# Antibody Fv variants against a bacterial cupin domain protein

Target, a bacterial cupin domain protein: MSAAYLHIADLCREAQPPENGILSRTIYQDDRIKAVLFGFAAGQELSEHTASTPATLQFLSGEATLLLGEDEKPAGPGTFVQMGAGLKHAIHAKTPTVMLLLLHKDKA

Starting Fv (VH and VL): VH: EVQLVQSGAEVKKPGSSVKVSCKASGGNFRAHTYSWVRQAPGQGLEWMGGILSILNIINYAQKFQGRVTITADESTSTAYMELSSLRSEDTAVYYCARKSLKFKAIDSWGQGTLVTVSS VL: NFMLTQPHSVSESPGKTVTISCTRSSGNKGKTFFYWYQQRPGSAPTTVIYRNDKRPSGVPDRFSGSIDSSSNSASLTISGLKTEDEADYYCQSFDSNVIEDVFGGGTKLTVL

A model of the two together, with the target as the first chain:
Amino acid sequence: MSAAYLHIADLCREAQPPENGILSRTIYQDDRIKAVLFGFAAGQELSEHTASTPATLQFLSGEATLLLGEDEKPAGPGTFVQMGAGLKHAIHAKTPTVMLLLLHKDKA
Amino acid sequence: EVQLVQSGAEVKKPGSSVKVSCKASGGNFRAHTYSWVRQAPGQGLEWMGGILSILNIINYAQKFQGRVTITADESTSTAYMELSSLRSEDTAVYYCARKSLKFKAIDSWGQGTLVTVSS
Amino acid sequence: NFMLTQPHSVSESPGKTVTISCTRSSGNKGKTFFYWYQQRPGSAPTTVIYRNDKRPSGVPDRFSGSIDSSSNSASLTISGLKTEDEADYYCQSFDSNVIEDVFGGGTKLTVL
């Protein structure tokens, strides 16, 4: 291993939305962070859930609806969300959507 | 609509383990949260835990921490709940339940699996 | 860690209205939804109210949900009571501090 870094030139290329379903791909992981890239077909959702660790969502392409706790928010390219642990959330893709998820690993 | 079909009733000895299955027919299994809820005879509903397999997020109720293991097999669209170190008070009907599309809580329940723990 | 408290039983005559309360034992500053489930004897539960006041498809509009202004308690109201409404009713909410779904103890509704 000679690399001190990971370089991916175009995240949207790495998880192009399928015709049906959801593509998910872990693109990086170490002791502090796990990066998962999602490609949602139109109409797909990630069901309401809660994580024990903080998370970051970054939308890269497409249009989606977010549920953040009780709040409903639109999402599109450039939408950024930082969530604390314990926040219930869900994602519904209206169009084919690419989203980056960063899970921040805690000691717990 | 998703149908959840659970494994059959079991009779177990104290100290042993039980593993209940819940097969989902339809829907996007890996992207939905599956919860386990039990009900002792004549008692109320008790949440045990849940899994969202696409993110490998597994949550357990504190009461069951250390005794319950929840897993999923995406290739068979099947969720599992295993309860170890069984006691007589673990006699209950065990339900799996799927959290719904678009902000509904639970939109589908399995038929329930009776687990009887007796000597 | 909160608990949800429901009356053990309620009864009312056909055609009348009943309200079943559900009270959170301690305040939860984050907004969390209340959910209501109906369970007839020998059957799995079914959802009758989600996200405080919404009905799934197929649930009669005589079932309604509400919450207090403080968001520490919720109510299930069933108007025009029918004998088929006789069941156990459970409220449920989410505890964001310990990441658990919490059920109330259940209320047995008797329709006389």

All structures here, and every verdict on whether a substitution strengthens, weakens or maintains binding, are computed rather than measured.

## Design 1: L:Phe33→Arg

L:Phe33, in CDR-L1, rests against target Glu70. (H: and L: mark the antibody's heavy and light chains, target residues have no prefix, and numbering is sequential along each chain.) With arginine here, predicted binding is about the same, so the starting Fv remains the baseline.

The arginine keeps the contact and adds a salt bridge to Glu70 and a hydrogen bond to its backbone. The cost of desolvating the charges may cancel what those bonds provide.

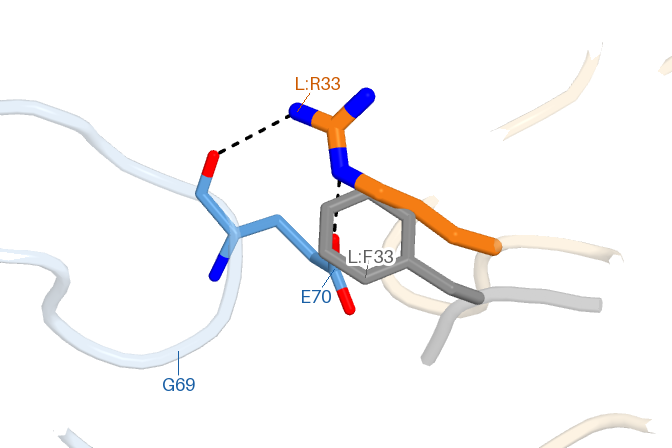
L:Phe33→Arg beside Gly69 and Glu70, with the old side chain gray, the new one orange and target residues blue. Each close-up shows one of several predicted models, with close polar atoms joined by dashes; a bond that most other predictions lack is treated as absent in the text.

## Design 2: L:Gly30→Tyr

L:Gly30, also in CDR-L1, has no lasting contact with the target. Tyrosine brings a large predicted gain, and this design becomes the baseline.

The ring lies against Gly86 and Leu87, probably covering loop surface that glycine cannot reach. Nearby, L:Lys29 now hydrogen-bonds to the Ala85 backbone, L:Phe33 meets Leu67, and L:Tyr35 hydrogen-bonds to Glu48. H:Ile57 leaves Ala51 and L:Ile99 leaves Thr50, apparently a small price.

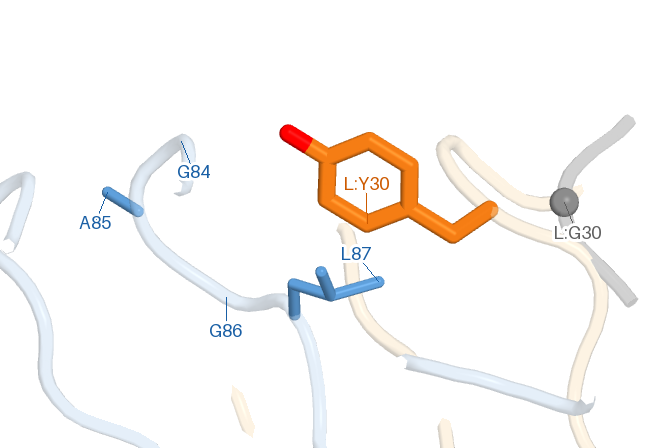
L:Gly30→Tyr next to the target loop from Gly84 to Leu87.

## Design 3: H:Leu101→Phe

H:Leu101 sits in CDR-H3 and leans on Glu45. Computed binding holds roughly level with phenylalanine, and the substitution is not kept.

The ring reaches strand residues Thr65, Leu67, Ala90, Ile91 and His92, while the backbone hydrogen-bonds to Glu45. H:Lys104 also meets Leu67. However, the hydrogen bonds from the H:Lys102 backbone to Glu45 and from L:Tyr35 to Glu48 disappear, which may offset the extra packing.

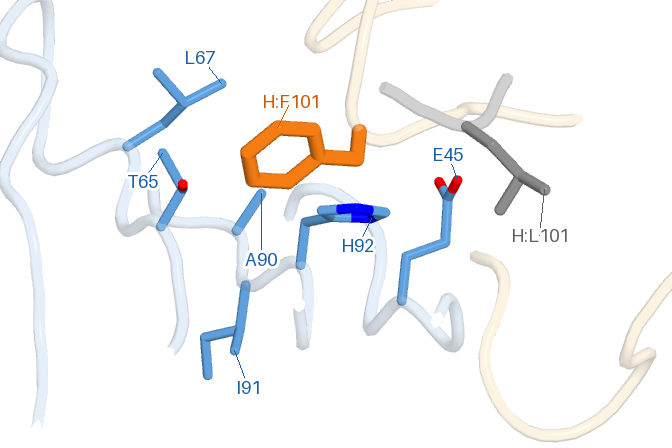
H:Leu101→Phe among Glu45, Thr65, Leu67, Ala90, Ile91 and His92.

## Design 4: H:Phe103→Leu / L:Tyr30→Arg

H:Phe103, in CDR-H3, makes no consistent target contact, whereas L:Tyr30 covers Gly86 and Leu87. This pair is predicted to bind far more weakly, so the baseline stands.

The complex cannot be modelled reliably, leaving no new contacts to inspect. A flexible, charged arginine is plausibly a poor substitute for a ring on that nonpolar patch, but the two substitutions cannot be separated here.

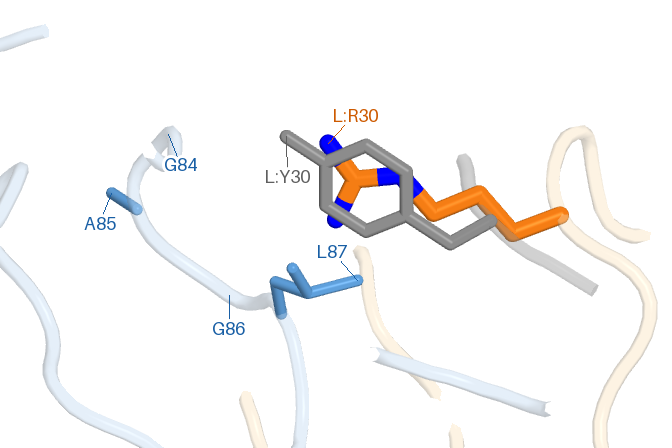
L:Tyr30→Arg with Gly84, Ala85, Gly86 and Leu87.

## Design 5: H:Ala31→Leu / H:Phe103→Lys

H:Ala31, in CDR-H1, shares a backbone-to-backbone hydrogen bond with Ser47, and H:Phe103 has no regular partner on the target. Computed binding goes down, and neither substitution is retained.

H:Leu31 preserves the bond and reaches Ile22, while H:Lys103 stays unengaged. Among other shifts, H:Lys104 gains a salt bridge to Glu45, but H:Asn28 loses its hydrogen bond to Gln44 and H:Lys102 its bond to Glu45. Either extra bulk in CDR-H1 or an altered CDR-H3 shape could be responsible.

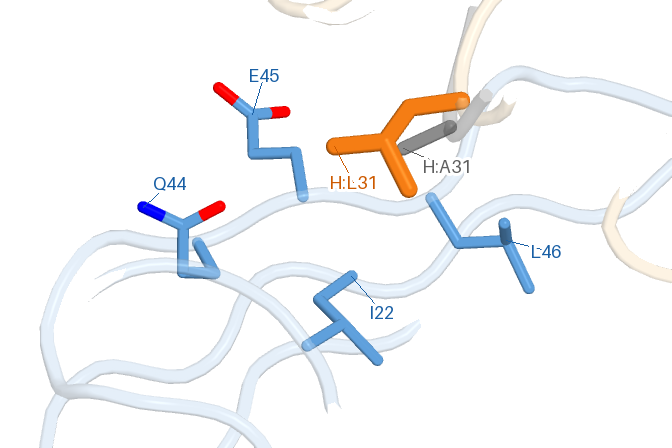
H:Ala31→Leu near Ile22, Gln44, Glu45 and Leu46.

## Design 6: H:Ala105→Gly

H:Ala105 lies late in CDR-H3, without a stable contact to the target. Removing its methyl group gives a predicted loss, leaving the baseline as it is.

Glycine only grazes Glu48. H:Ala31 picks up Leu46 and H:Leu101 picks up His92, but the H:Lys102 bond to Glu45, the L:Tyr35 bond to Glu48 and the L:Phe33 contact with Leu67 all go. Glycine's backbone freedom may let this version of the loop settle less favorably.

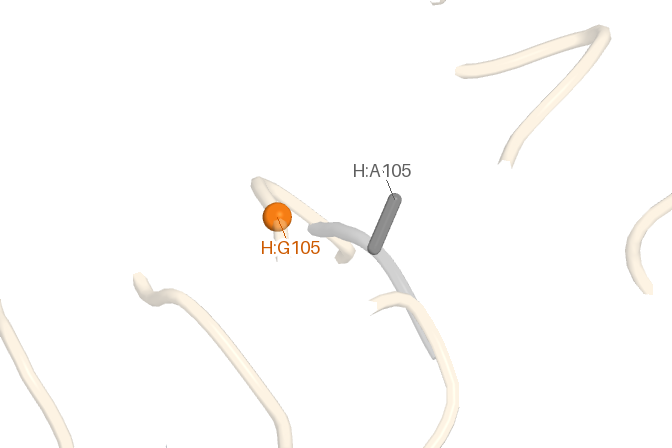
H:Ala105→Gly, with no target residue near enough to be drawn.

## Design 7: H:Lys104→Ala

H:Lys104, in CDR-H3, does not engage the target consistently in the baseline. Shortening it to alanine leaves predicted binding essentially unchanged, and the baseline keeps lysine.

Both the alanine and H:Lys99 now touch Glu48, while L:Tyr35 loses its hydrogen bond to that residue. It looks like an even exchange, suggesting that the long, charged side chain adds little here.

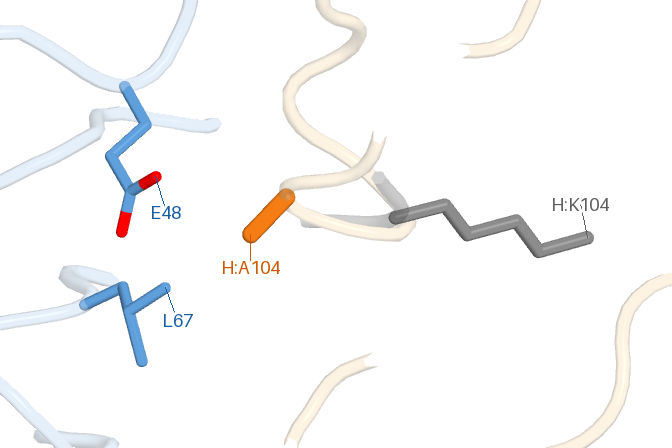
H:Lys104→Ala alongside Glu48 and Leu67.

## Design 8: H:Phe103→Lys / L:Tyr30→Gly

Two aromatic rings are replaced: H:Phe103, which lacks a persistent target contact, and L:Tyr30, which lies on Gly86 and Leu87. The result is a large predicted loss, and the design is set aside.

No dependable binding geometry emerges. Design 2 shows how much the predictions prefer tyrosine to glycine at L:30, so that reversal probably explains much of the drop, though H:Lys103 may add to it.

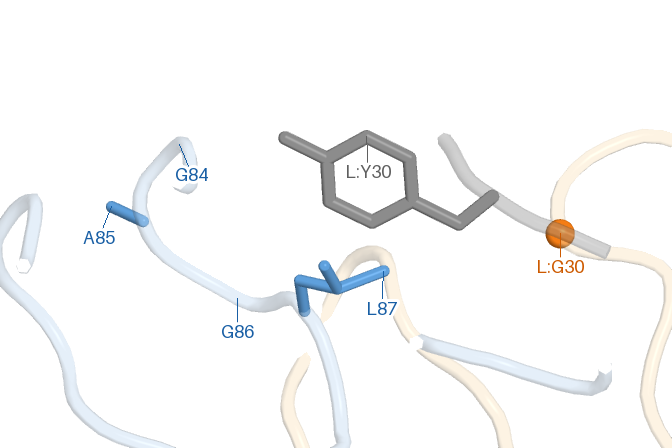
L:Tyr30→Gly opposite target residues Gly84 through Leu87.

## Design 9: H:Phe103→His / L:Ile99→Thr

L:Ile99, in CDR-L3, contacts Ser52 and Gly86, while H:Phe103 has no firm hold on the target. Computed binding goes down sharply, so the baseline is retained.

The threonine touches Thr50 instead, and the histidine finds no partner. H:Ile57 regains Ala51, and H:Lys102 loses its backbone bond to Glu45. A smaller, polar residue may fill the space between the two target loops less well, but losing H:Phe103 could matter as much.

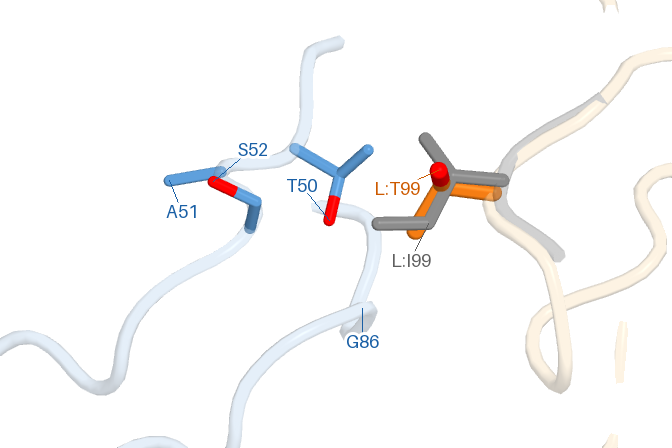
L:Ile99→Thr with Thr50, Ala51, Ser52 and Gly86.

## Design 10: H:Ile54→Val / H:Phe103→Lys

H:Ile54, in CDR-H2, nestles against strand residues Ile22, Ser24 and Phe38; H:Phe103 again starts without a lasting contact. The design is predicted to bind much more weakly and is dropped.

Valine holds only Phe38, and H:Lys103 remains unengaged. H:Leu101 gains Ser47 and H:Lys104 gains Leu67, while L:Tyr35 releases Glu48. Design 5 carries the same lysine with a milder loss, hinting that the shorter side chain at H:54 is costly, although neither design isolates it.

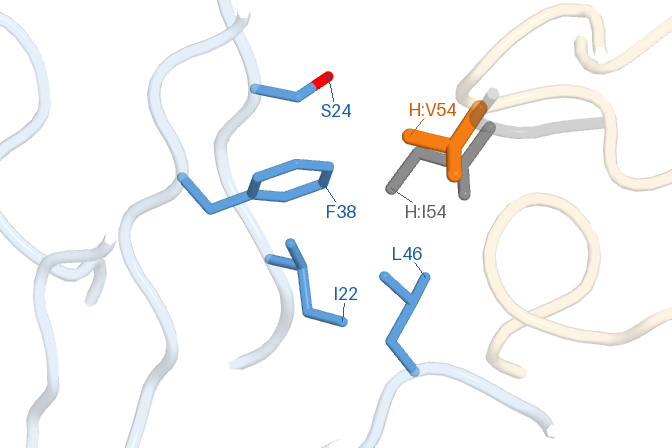
H:Ile54→Val facing Ile22, Ser24, Phe38 and Leu46.

## Design 11: H:Ile54→Met / L:Tyr30→Val

This pair alters separate patches: H:Ile54 on Ile22, Ser24 and Phe38, and L:Tyr30 on Gly86 and Leu87. A steep predicted loss follows, and neither substitution goes forward.

The modelled complex is too uncertain to assign contacts. Valine is nonpolar but probably too short to stand in for tyrosine, and flexible methionine may fit less snugly than isoleucine. Their shares of the loss are unknown.

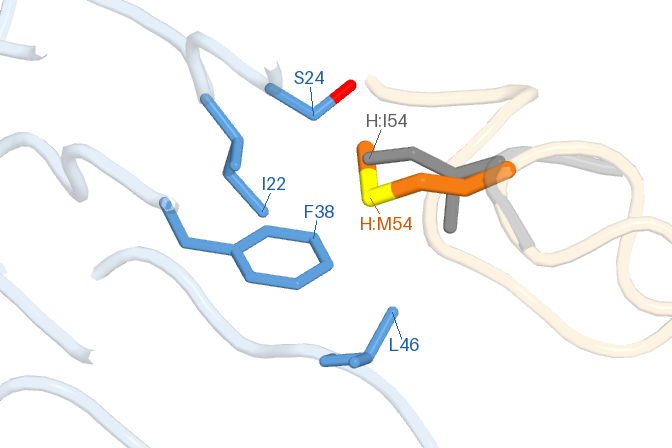
H:Ile54→Met near Ile22, Ser24, Phe38 and Leu46.

## Design 12: H:Leu101→Phe / H:Lys104→Ala

The substitutions of designs 3 and 7 now appear together, replacing a leucine that touches Glu45 and a lysine with no regular partner. The combination is predicted to bind more tightly and becomes the baseline.

H:Phe101 makes the same contacts as in design 3 and adds Leu66, while H:Ala104 brushes Glu48, Leu67 and Lys88. The H:Lys102 bond to Glu45 and the L:Tyr35 bond to Glu48 are lost. Since neither substitution helps alone, they appear to cooperate. In design 3, both the ring and the lysine press on Leu67, so alanine may give the ring room to settle.

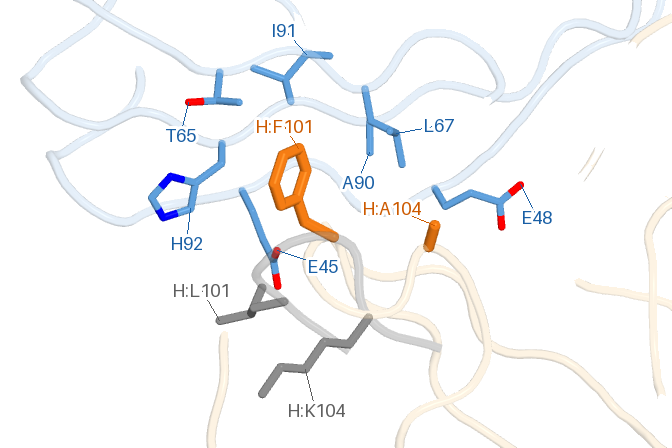
H:Leu101→Phe / H:Lys104→Ala, with the old binder overlaid on the new pose, among Glu45, Glu48, Thr65, Leu67 and Ala90 to His92.

## Design 13: H:Ala105→Gly

The substitution from design 6 returns on the new baseline, where H:Ala105 lightly touches Glu48. This time computed binding goes up, and glycine is carried forward.

The contacts do not explain it: glycine still only skims Glu48, H:Phe101 loses Leu66, and L:Phe33 loses Leu67. Perhaps a loop carrying H:Phe101 and H:Ala104 benefits from a backbone shape that the earlier loop does not. A result on one background need not transfer to another.

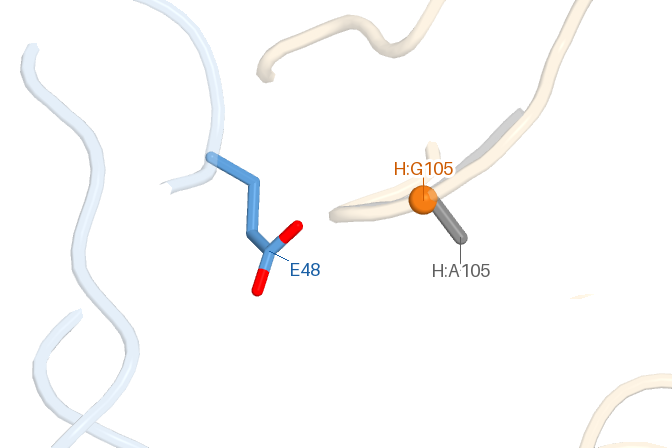
H:Ala105→Gly beside Glu48.

## Design 14: H:His32→Tyr / H:Phe101→Tyr

H:His32, in CDR-H1, lies against Glu45 and Ser47. H:Phe101 bonds through its backbone to Glu45 and covers the patch around Thr65, Leu67 and Ala90 to His92. With tyrosine at both, predicted binding hardly moves, and the baseline stays.

Both rings preserve the old contacts, and H:Tyr101 adds Leu66 plus hydrogen bonds to Thr65 and Glu72. Meanwhile, L:Arg51 loses its salt bridge to Glu72 and H:Asn28 its bond to Gln44. The new polar interactions may simply replace the old ones.

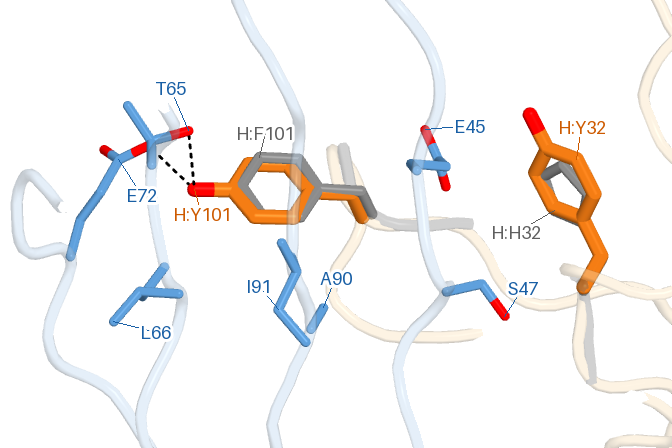
H:His32→Tyr / H:Phe101→Tyr with Glu45, Ser47, Thr65, Leu66, Glu72, Ala90 and Ile91.

## Design 15: H:Ala104→Lys / L:Tyr30→Gly

H:Ala104 has glancing contacts with Glu48, Leu67 and Lys88, and L:Tyr30 sits over Gly86 and Leu87. Restoring both starting residues sends computed binding far down, so the baseline holds.

The lysine reaches Leu67 and forms a salt bridge with Glu72, but H:Phe101 loses Leu67, consistent with competition for that space. Glycine leaves its patch uncovered, and L:Lys29 loses its bond to Ala85. Given design 2, the missing tyrosine is probably a major cause.

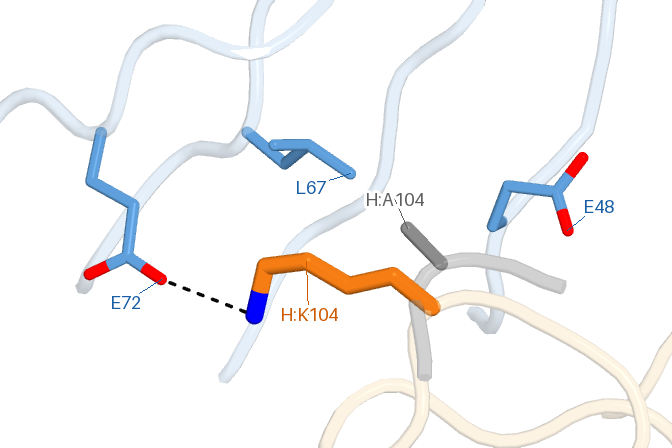
H:Ala104→Lys near Glu48, Leu67 and Glu72.

## The final design and what this target wants

Design 13 is the best overall and is predicted to bind far more tightly than the start, with a confidently modelled interface. It carries H:Leu101→Phe / H:Lys104→Ala / H:Ala105→Gly / L:Gly30→Tyr.

Final Fv: VH: EVQLVQSGAEVKKPGSSVKVSCKASGGNFRAHTYSWVRQAPGQGLEWMGGILSILNIINYAQKFQGRVTITADESTSTAYMELSSLRSEDTAVYYCARKSFKFAGIDSWGQGTLVTVSS VL: NFMLTQPHSVSESPGKTVTISCTRSSGNKYKTFFYWYQQRPGSAPTTVIYRNDKRPSGVPDRFSGSIDSSSNSASLTISGLKTEDEADYYCQSFDSNVIEDVFGGGTKLTVL

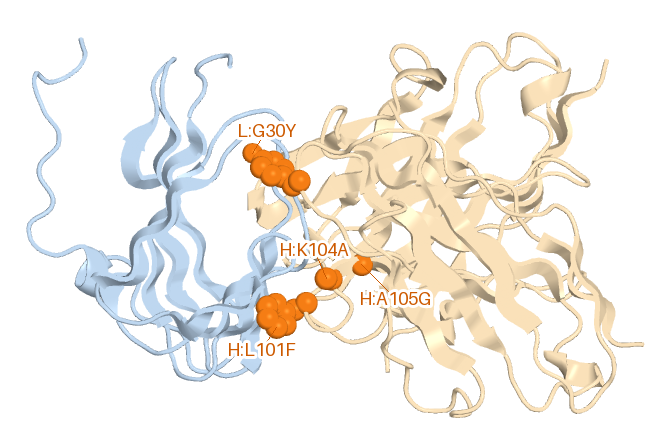
The whole final complex, with the target pale blue, the binder pale orange and side chains that differ from the start as orange spheres.

The predictions most clearly favor tyrosine at L:30, over Gly86 and Leu87. They also favor an aromatic ring at H:101, against the strands bearing Thr65, Leu67 and Ala90 to His92, when paired with a small residue at H:104. Glycine at H:105 helps only with that pair in place.

Around these, the modelled interface uses nonpolar side chains at H:52, H:54 and H:55 against Ile22, Phe38, Leu46 and Leu101, and at L:94 and L:99 around Thr50. CDR-H1 hydrogen-bonds to Ile22, Ser24, Gln44, Ser47 and Glu48. Salt bridges join H:Lys99 to Glu48, L:Lys31 to Glu70, L:Arg51 to Glu72 and L:Asp101 to Lys88.

The predictions argue against removing L:Tyr30 and, less certainly, against shrinking H:Ile54 or L:Ile99. They also favor keeping H:Phe103, which may support the loop: every design replacing it fares worse, though it is never changed alone. Extra polar bonds to Glu70 or Glu72 bring no predicted gain in these designs, so they look like a poor trade for well-seated aromatic packing.